# Shaping a nanobody to fit a DUF3617 family protein

How can a binder grip a surface where hydrophobic side chains lie among charged ones? This site on a DUF3617 family protein from Nocardioides immobilis is built mostly of strands, and covering its nonpolar groups risks depriving their polar neighbours of water. All structures and binding effects described here are computed, not measured.

Target: MLLANATPASAVTLWTKGFRPTGDVDGAGQIVREGLLGVGCERGNRLTIELTLTQGDAVGSATREFQCDGEPRDAVMVIHATTGLFEEGRAQVEATATERDKDGNVIDTVHKTPTITLQD

Starting nanobody: QVQLQESGGGLVQAGDSLRLSCTTSGSTSSIIEIGWFRQAPGEEREFGASIDLLGFTNYADSVKGRFTISRDNAKNTVYLQMNSLKAEDTAVYYCAAEVDTGGTVPGTYDYWGQGTQVTVSS

Modelled complex:
């Protein structure tokens, strides 16, 4: 007798843990390096992270794309200021994770909008 | 404009250890991630391990627990420590870099080394 369980592969939660609580701002205030914690998606699909960081008048953004392997991973985002300059202190993140299959169809989307602390 | 050069390959016996080095030059401040890949003759290139500029690491299942990736920023060098080597680890090993282009994400790894041969005899 075949024991072919129809248990679906566990759907990979796109973003299991969130963000490193602190982001690293450079001395010029032009670059912030921030850690994504527990991002992932199903093997064969792609994950795109789009992130905007704001702090007062300062704004920066970053996009990264990952080939998924079915396991969550931690990853860096490098955010360049496009308006103003960042400094130590609280900053607002607006991030979207989008999973697409090999044909480009959107499978899932998650938004996260945490506050992080920038430090030098 | 990043150049990568692998070194440390060679012929070893199963059960041995070997450390590969990946030395980077050029616009190295733009590198956000270095990965090690391997390719056996007639096979597709396979991800092995990676390390990013915050120190986050990832490993393929086939090498977890046996391989360790690390970085020495002062030497612009990433190491792959390979322990408990098996015949199936025989391959040309490449290091590759993903660089920061100001938020654009066209692909995963933009620059590649020439490769170093690792041969594990049983």
């Amino acid at each position: 007798m075949l024991l072919a369980n129809a248990t679906p592969a566990s759907a990979v939660t796109l973003w299991t843990k969130g963000f490193r609580p602190t982001g690293d701002v450079d001395g010029a205030g032009q670059i912030v390096r921030e850690g994504l914690l527990g991002v992932g998606c199903e093997r064969g699909n792609r994950l795109t992270i789009e992130l905007t960081l704001t702090q007062g008048d300062a704004v920066g953004s970053a996009t990264r794309e990952f080939q998924c392997d079915g396991e969550p991973r931690d990853a860096v985002m490098v955010i360049h200021a496009t308006t103003g300059l960042f400094e130590e202190g609280r900053a607002q993140v607006e991030a979207t994770a989008t999973e697409r299959d090999k044909d480009g169809n959107v499978i899932d989307t998650v938004h996260k909008t945490p506050t992080i602390t920038l430090q030098d | 404009q990043v150049q990568l050069q692998e070194s440390g390959g060679g012929l070893v016996q199963a059960g041995d250890s070997l450390r590969l080095s990946c030395t980077t030059s050029g616009s190295t401040s733009s590198i956000i991630e270095i990965g090690w890949f391997r390719q056996a003759p007639g096979e597709e290139r396979e991800f092995g391990a990676s390390i990013d500029l915050l120190g986050f690491t990832n490993y393929a299942d086939s090498v977890k627990g046996r391989f360790t990736i690390s970085r020495d920023n002062a030497k612009n060098t990433v190491y792959l420590q390979m322990n408990s080597l098996k015949a199936e680890d025989t391959a040309v090993y490449y290091c590759a870099a993903e660089v920061d282009t100001g938020g654009t994400v066209p692909g995963t790894y933009d620059y590649w080394g020439q490769g170093t041969q690792v041969t594990v005899s049983s």

Numbering is sequential along each chain, with no antibody scheme. Initially, the binder's CDR2 loop lies around target Val76, while CDR3 reaches target Thr63, Arg64, Val78 and His80. Each variant is made from the current lead and compared with it.

## I32P/F56Y

What happens with a proline in CDR1 and a hydroxyl on the CDR2 phenylalanine?

Result: The variant ranks far lower and cannot be placed reliably. Binder Ile32 only grazes the target, whereas Phe56 rests against target Gly35, Leu37, Asp74 and Ala75. Either backbone strain or a buried hydroxyl could be responsible.

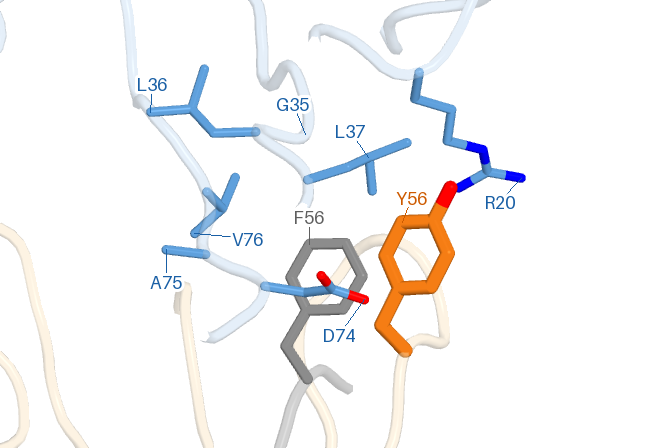
F56Y near target Gly35, Leu37 and Ala75, with the old side chain gray, the new one orange and target residues blue. The close-ups each come from a single predicted structure, whose polar contacts are dashed; a bond that most other predictions lack is treated as absent in the text.

## G102T

How does threonine compare with this CDR3 glycine?

Result: The modelled interface deteriorates sharply, leaving no trustworthy pose. Gly102 merely brushes target His80, so contacts explain little. The loop may need glycine's backbone freedom.

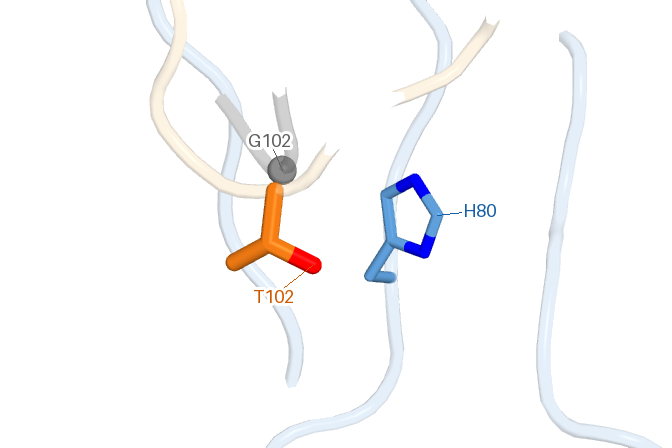
G102T beside target His80.

## L53V

What follows from shortening this CDR2 leucine to valine?

Result: The variant ranks lower. Leu53 lies against target Arg33 and Val76, but Val53 meets Val78 in a shifted pose. Binder Leu54 picks up target Arg33, while CDR3 loses a backbone hydrogen bond to Thr63 and packing against Arg64. The shorter side chain seems to disturb both loops.

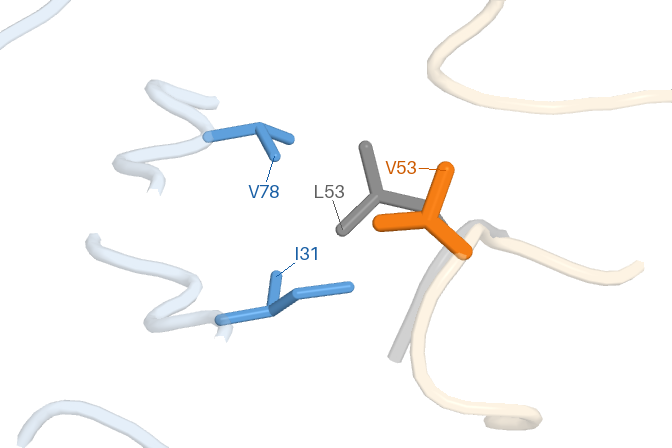
L53V near target Ile31 and Val78, with the old binder laid onto the new pose.

## L54Y

What does tyrosine do at the neighbouring CDR2 position?

Result: It ranks much lower. Leu54 sits against target Arg20 and Val76, but with Tyr54 the binder's placement becomes uncertain. The rigid ring may be too large here.

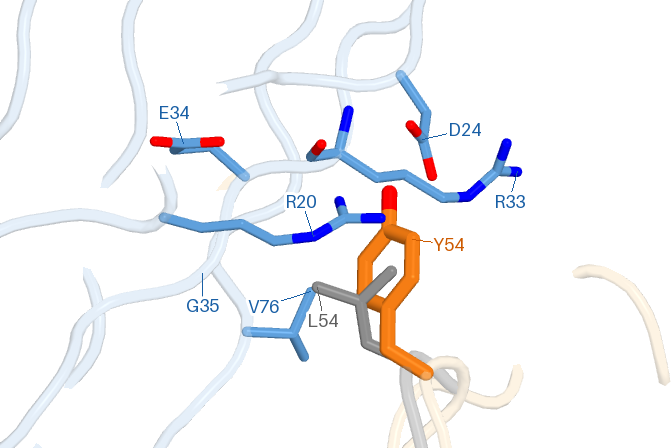
L54Y, laid onto the earlier pose, near target Arg20, Arg33 and Val76.

## L53Y/V105A

Suppose a CDR2 side chain grows while one in CDR3 shrinks?

Result: The modelled interface deteriorates greatly. No dependable arrangement replaces Leu53's contacts with target Arg33 and Val76, or Val105's with target Arg64. Crowding and lost packing are both plausible causes.

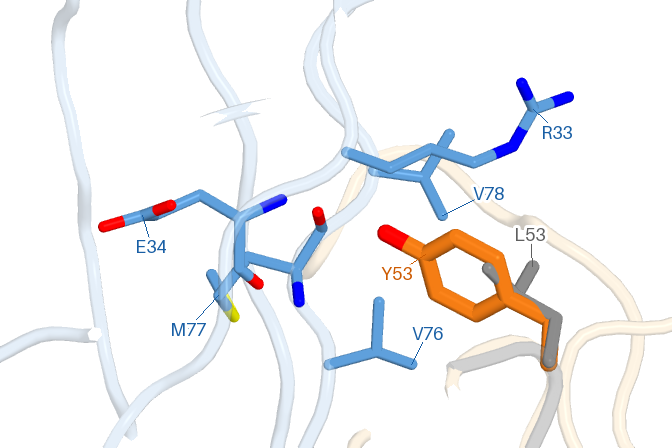
L53Y, laid onto the earlier pose, near target Arg33, Val76 and Val78.

## L54Y/G102Y

What if tyrosines enter CDR2 and CDR3 together?

Result: The pair ranks far lower. Leu54's contacts with target Arg20 and Val76 give way to an unresolved pose. L54Y does that alone, so we learn little about G102Y.

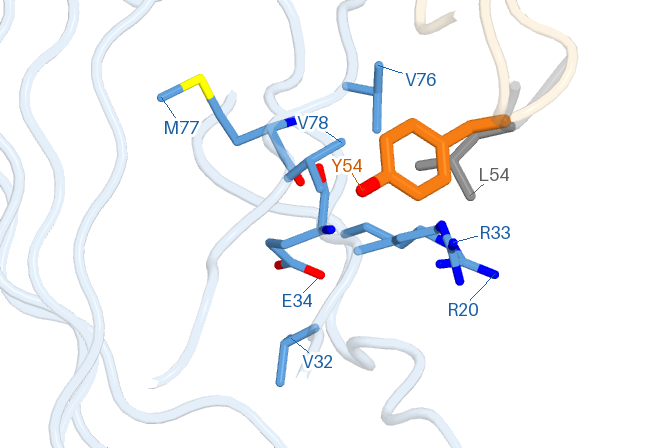
L54Y in this variant, laid onto the earlier pose, near target Arg20, Arg33 and Val76.

## D52T/L53I

How does CDR2 respond to losing a charge and moving a methyl branch?

Result: The modelled interface improves, and this variant becomes the current lead. Thr52 still touches target Val76, though without aspartate's hydrogen bond to its backbone. Ile53 keeps leucine's contacts with target Arg33 and Val76. Binder Phe47, Leu54 and Phe56 gain packing against target Arg73, Arg33 and Val76, respectively. The loop may settle more snugly, but neither substitution can be credited alone.

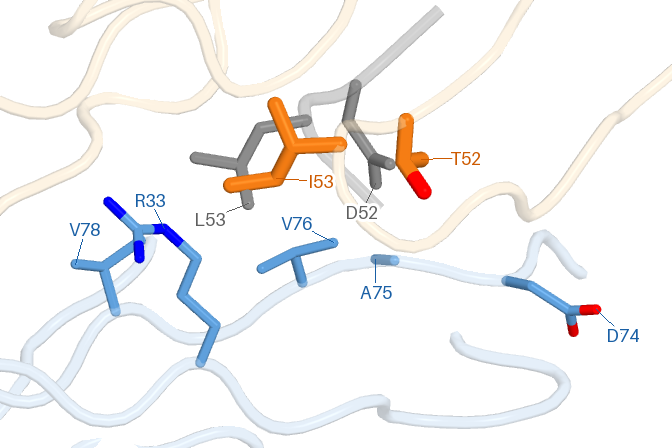
D52T/L53I near target Arg33, Ala75 and Val76.

## N58Q/G102S

What about a longer amide in CDR2, with serine replacing a CDR3 glycine?

Result: This variant ranks far below the current lead. Gln58 still meets target Arg73 but lacks Asn58's hydrogen bond to the target's Asp74 backbone. Ser102, like glycine, skims target His80. Binder Pro106 gains contact with target Glu65, but binder Phe47 loses Arg73, and Val105 loses its Thr63 bond and Arg64 packing. Either substitution could contribute.

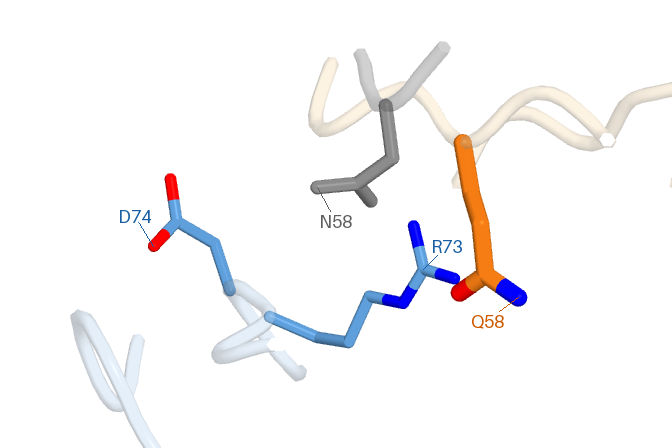
N58Q beside target Arg73 and Asp74.

## T104Y

What happens when this CDR3 threonine becomes tyrosine?

Result: The variant ranks higher and becomes the current lead, carrying D52T/L53I with it. Thr104 hardly reaches target Thr63, whereas Tyr104 lies against Thr63 and Glu65. The ring's broader surface apparently outweighs a lost backbone hydrogen bond between binder Gly107 and target Glu65.

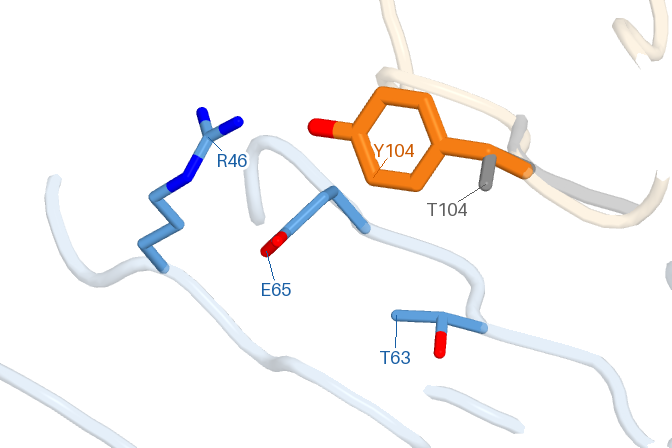
T104Y near target Arg46, Thr63 and Glu65.

## I32V/G103S

How does a shorter CDR1 side chain combine with a serine in CDR3?

Result: The modelled interface deteriorates severely. Val32 presses more closely on target Val78 than isoleucine does, but Ser103 loses glycine's backbone hydrogen bonds to target Thr63 and His80. That loss may outweigh the added packing.

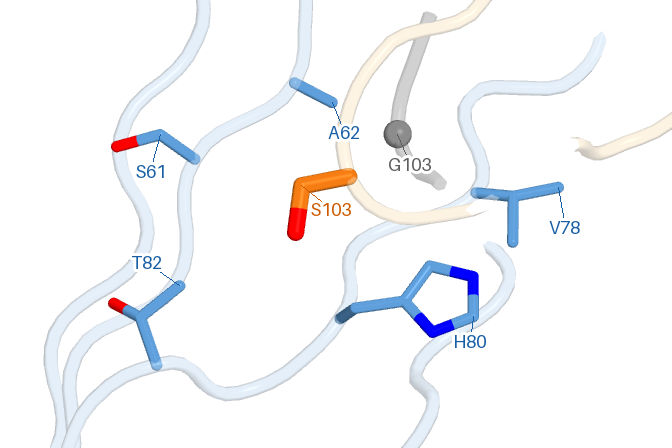
G103S near target Ala62, Val78 and His80.

## G102Q/V105R

What do long polar side chains bring to CDR3?

Result: The design ranks much lower. Val105 pairs its backbone with target Thr63 and Glu65 and leans on Arg64; Arg105 only grazes them. Gln102 stays marginal at target His80. The pose shifts, costing binder Leu54 its Arg20 packing and Tyr104 its Glu65 packing. Repulsion from target Arg64 may contribute, as may losing glycine.

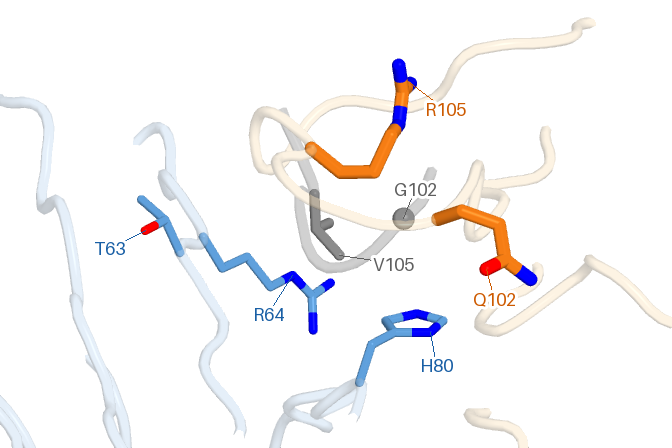
G102Q/V105R near target Thr63, Arg64 and His80.

## F56V

How does valine compare with the CDR2 phenylalanine?

Result: Valine ranks far lower, with no reliable placement. In the current lead, Phe56 spans target Arg20, Gly35, Leu37, Asp74, Ala75 and Val76. Though also hydrophobic, valine is probably too small to cover this patch.

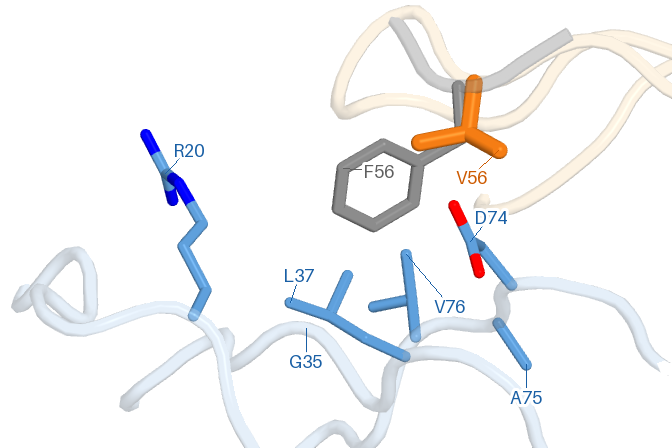
F56V near target Gly35, Leu37, Ala75 and Val76.

## G103Y

What follows when this CDR3 glycine gains an aromatic side chain?

Result: The modelled interface deteriorates. Tyr103 preserves backbone pairing with target Thr63 but loses the hydrogen bond to His80, perhaps because a side chain alters the loop's approach.

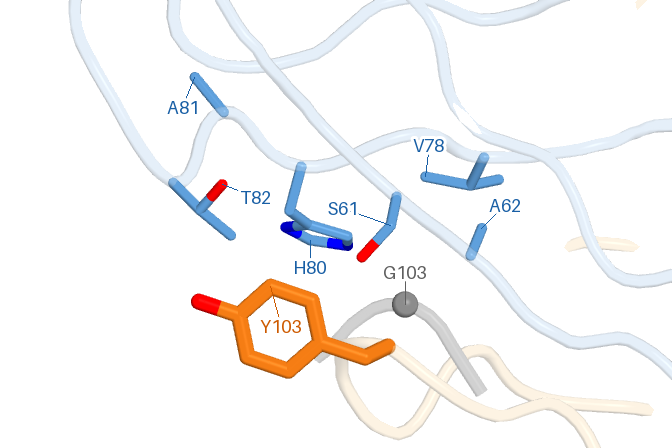
G103Y near target Ala62, Val78 and His80.

## I53A/P106Y

Suppose alanine enters CDR2 while tyrosine replaces the CDR3 proline?

Result: The combination ranks lower. Ala53 scarcely reaches target Arg33 and Val76, which isoleucine covers. Tyr106 trades proline's glancing contacts with target Glu65 and Gln67 for packing against Arg64. Binder Asp100 gains packing against target His80, while Tyr104 loses Glu65. The weakened CDR2 contacts are a plausible, unisolated cause.

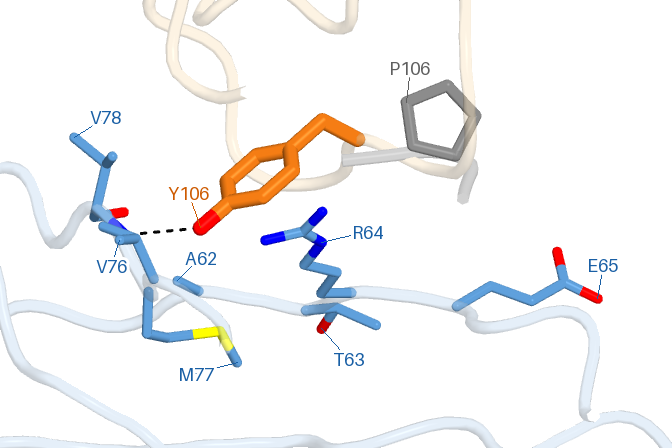
P106Y near target Arg64, Glu65 and Val76.

## N58S/V105Y

What comes of a shorter polar residue in CDR2 and a ring in CDR3?

Result: The modelled interface deteriorates markedly. Ser58 keeps target Arg73 but loses the Asp74 backbone bond. Tyr105 retains valine's contacts, adding packing and a hydrogen bond at target Val78. Binder Asp100 and Gly107 gain contacts too, but Gly103 loses its bond to target His80. The lost bonds may matter more than these gains.

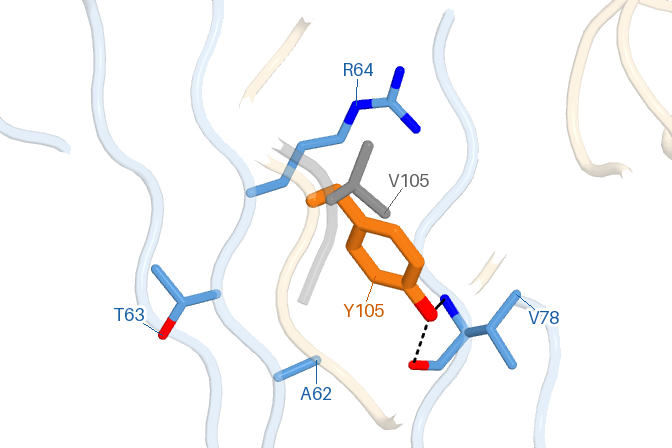
V105Y near target Thr63, Arg64 and Val78.

## G103S

What does this CDR3 serine do by itself?

Result: It ranks lower. Like tyrosine, Ser103 keeps the bond to target Thr63 and loses that to His80, suggesting that even a small side chain interferes. The steeper drop with I32V/G103S implies that I32V adds harm in that pairing.

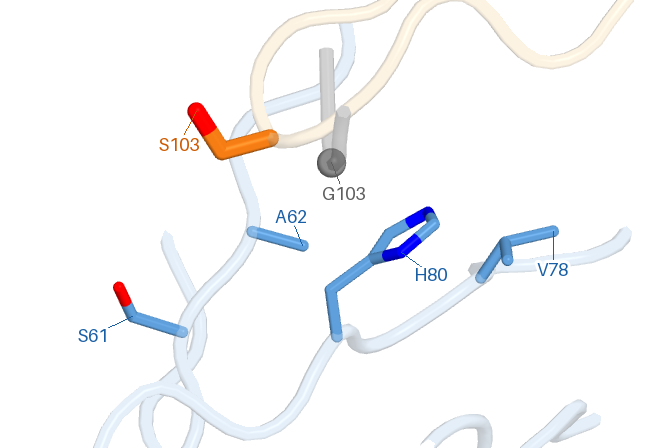
G103S near target Ser61, Ala62 and His80.

## P106L

How does leucine compare with the CDR3 proline?

Result: The modelled interface deteriorates. Pro106 brushes target Glu65 and Gln67, and Leu106 only Glu65. Such faint contacts explain little; proline may help shape the loop.

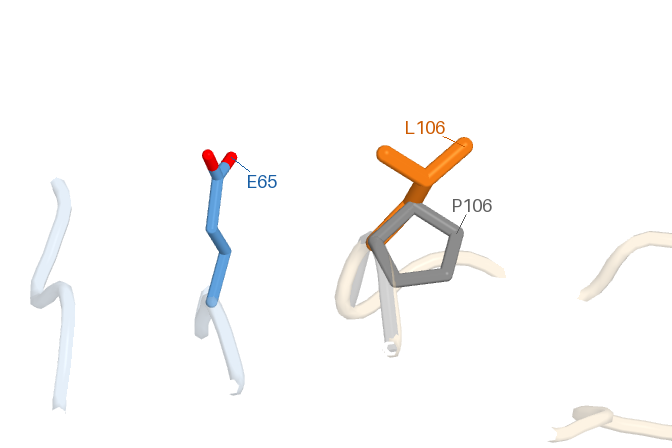
P106L beside target Glu65.

## What the predictions favor

The best design overall is D52T/L53I/T104Y, which ranks far higher than the start and has a confidently predicted interface.

Final nanobody: QVQLQESGGGLVQAGDSLRLSCTTSGSTSSIIEIGWFRQAPGEEREFGASITILGFTNYADSVKGRFTISRDNAKNTVYLQMNSLKAEDTAVYYCAAEVDTGGYVPGTYDYWGQGTQVTVSS

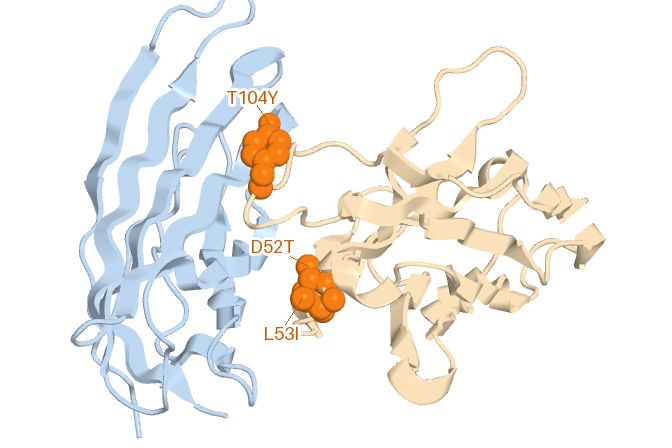
The final complex, with the target pale blue, the binder pale orange and the D52T/L53I/T104Y side chains as orange spheres.

Around target Val76, the predictions favor a closely fitted, largely nonpolar CDR2: Thr52 together with Ile53, leucine at 54 and a phenylalanine ring at 56. Binder Asn58 appears to have the reach needed to bond to the target's Asp74 backbone, and framework Phe47 joins it against target Arg73.

In CDR3, they favor backbone pairing through Gly103 and Val105 with the target strand bearing Thr63 and Glu65, with Tyr104 resting against it. Gly102 and Pro106 probably support the loop's shape. Acidic side chains complete the modelled fit, although no variant tests them: binder Glu33 and Glu98 form salt bridges with target Arg64, and binder Asp100 bonds to target His80. Binder Asp61 lies near target Glu71, a possible repulsion that is also untested.

The predictions argue against shrinking binder positions 53 or 56, placing tyrosine at 54, or replacing Gly102, Gly103 or Pro106. They also caution against arginine at 105 and a change of length at 58, although those substitutions appear only in combinations.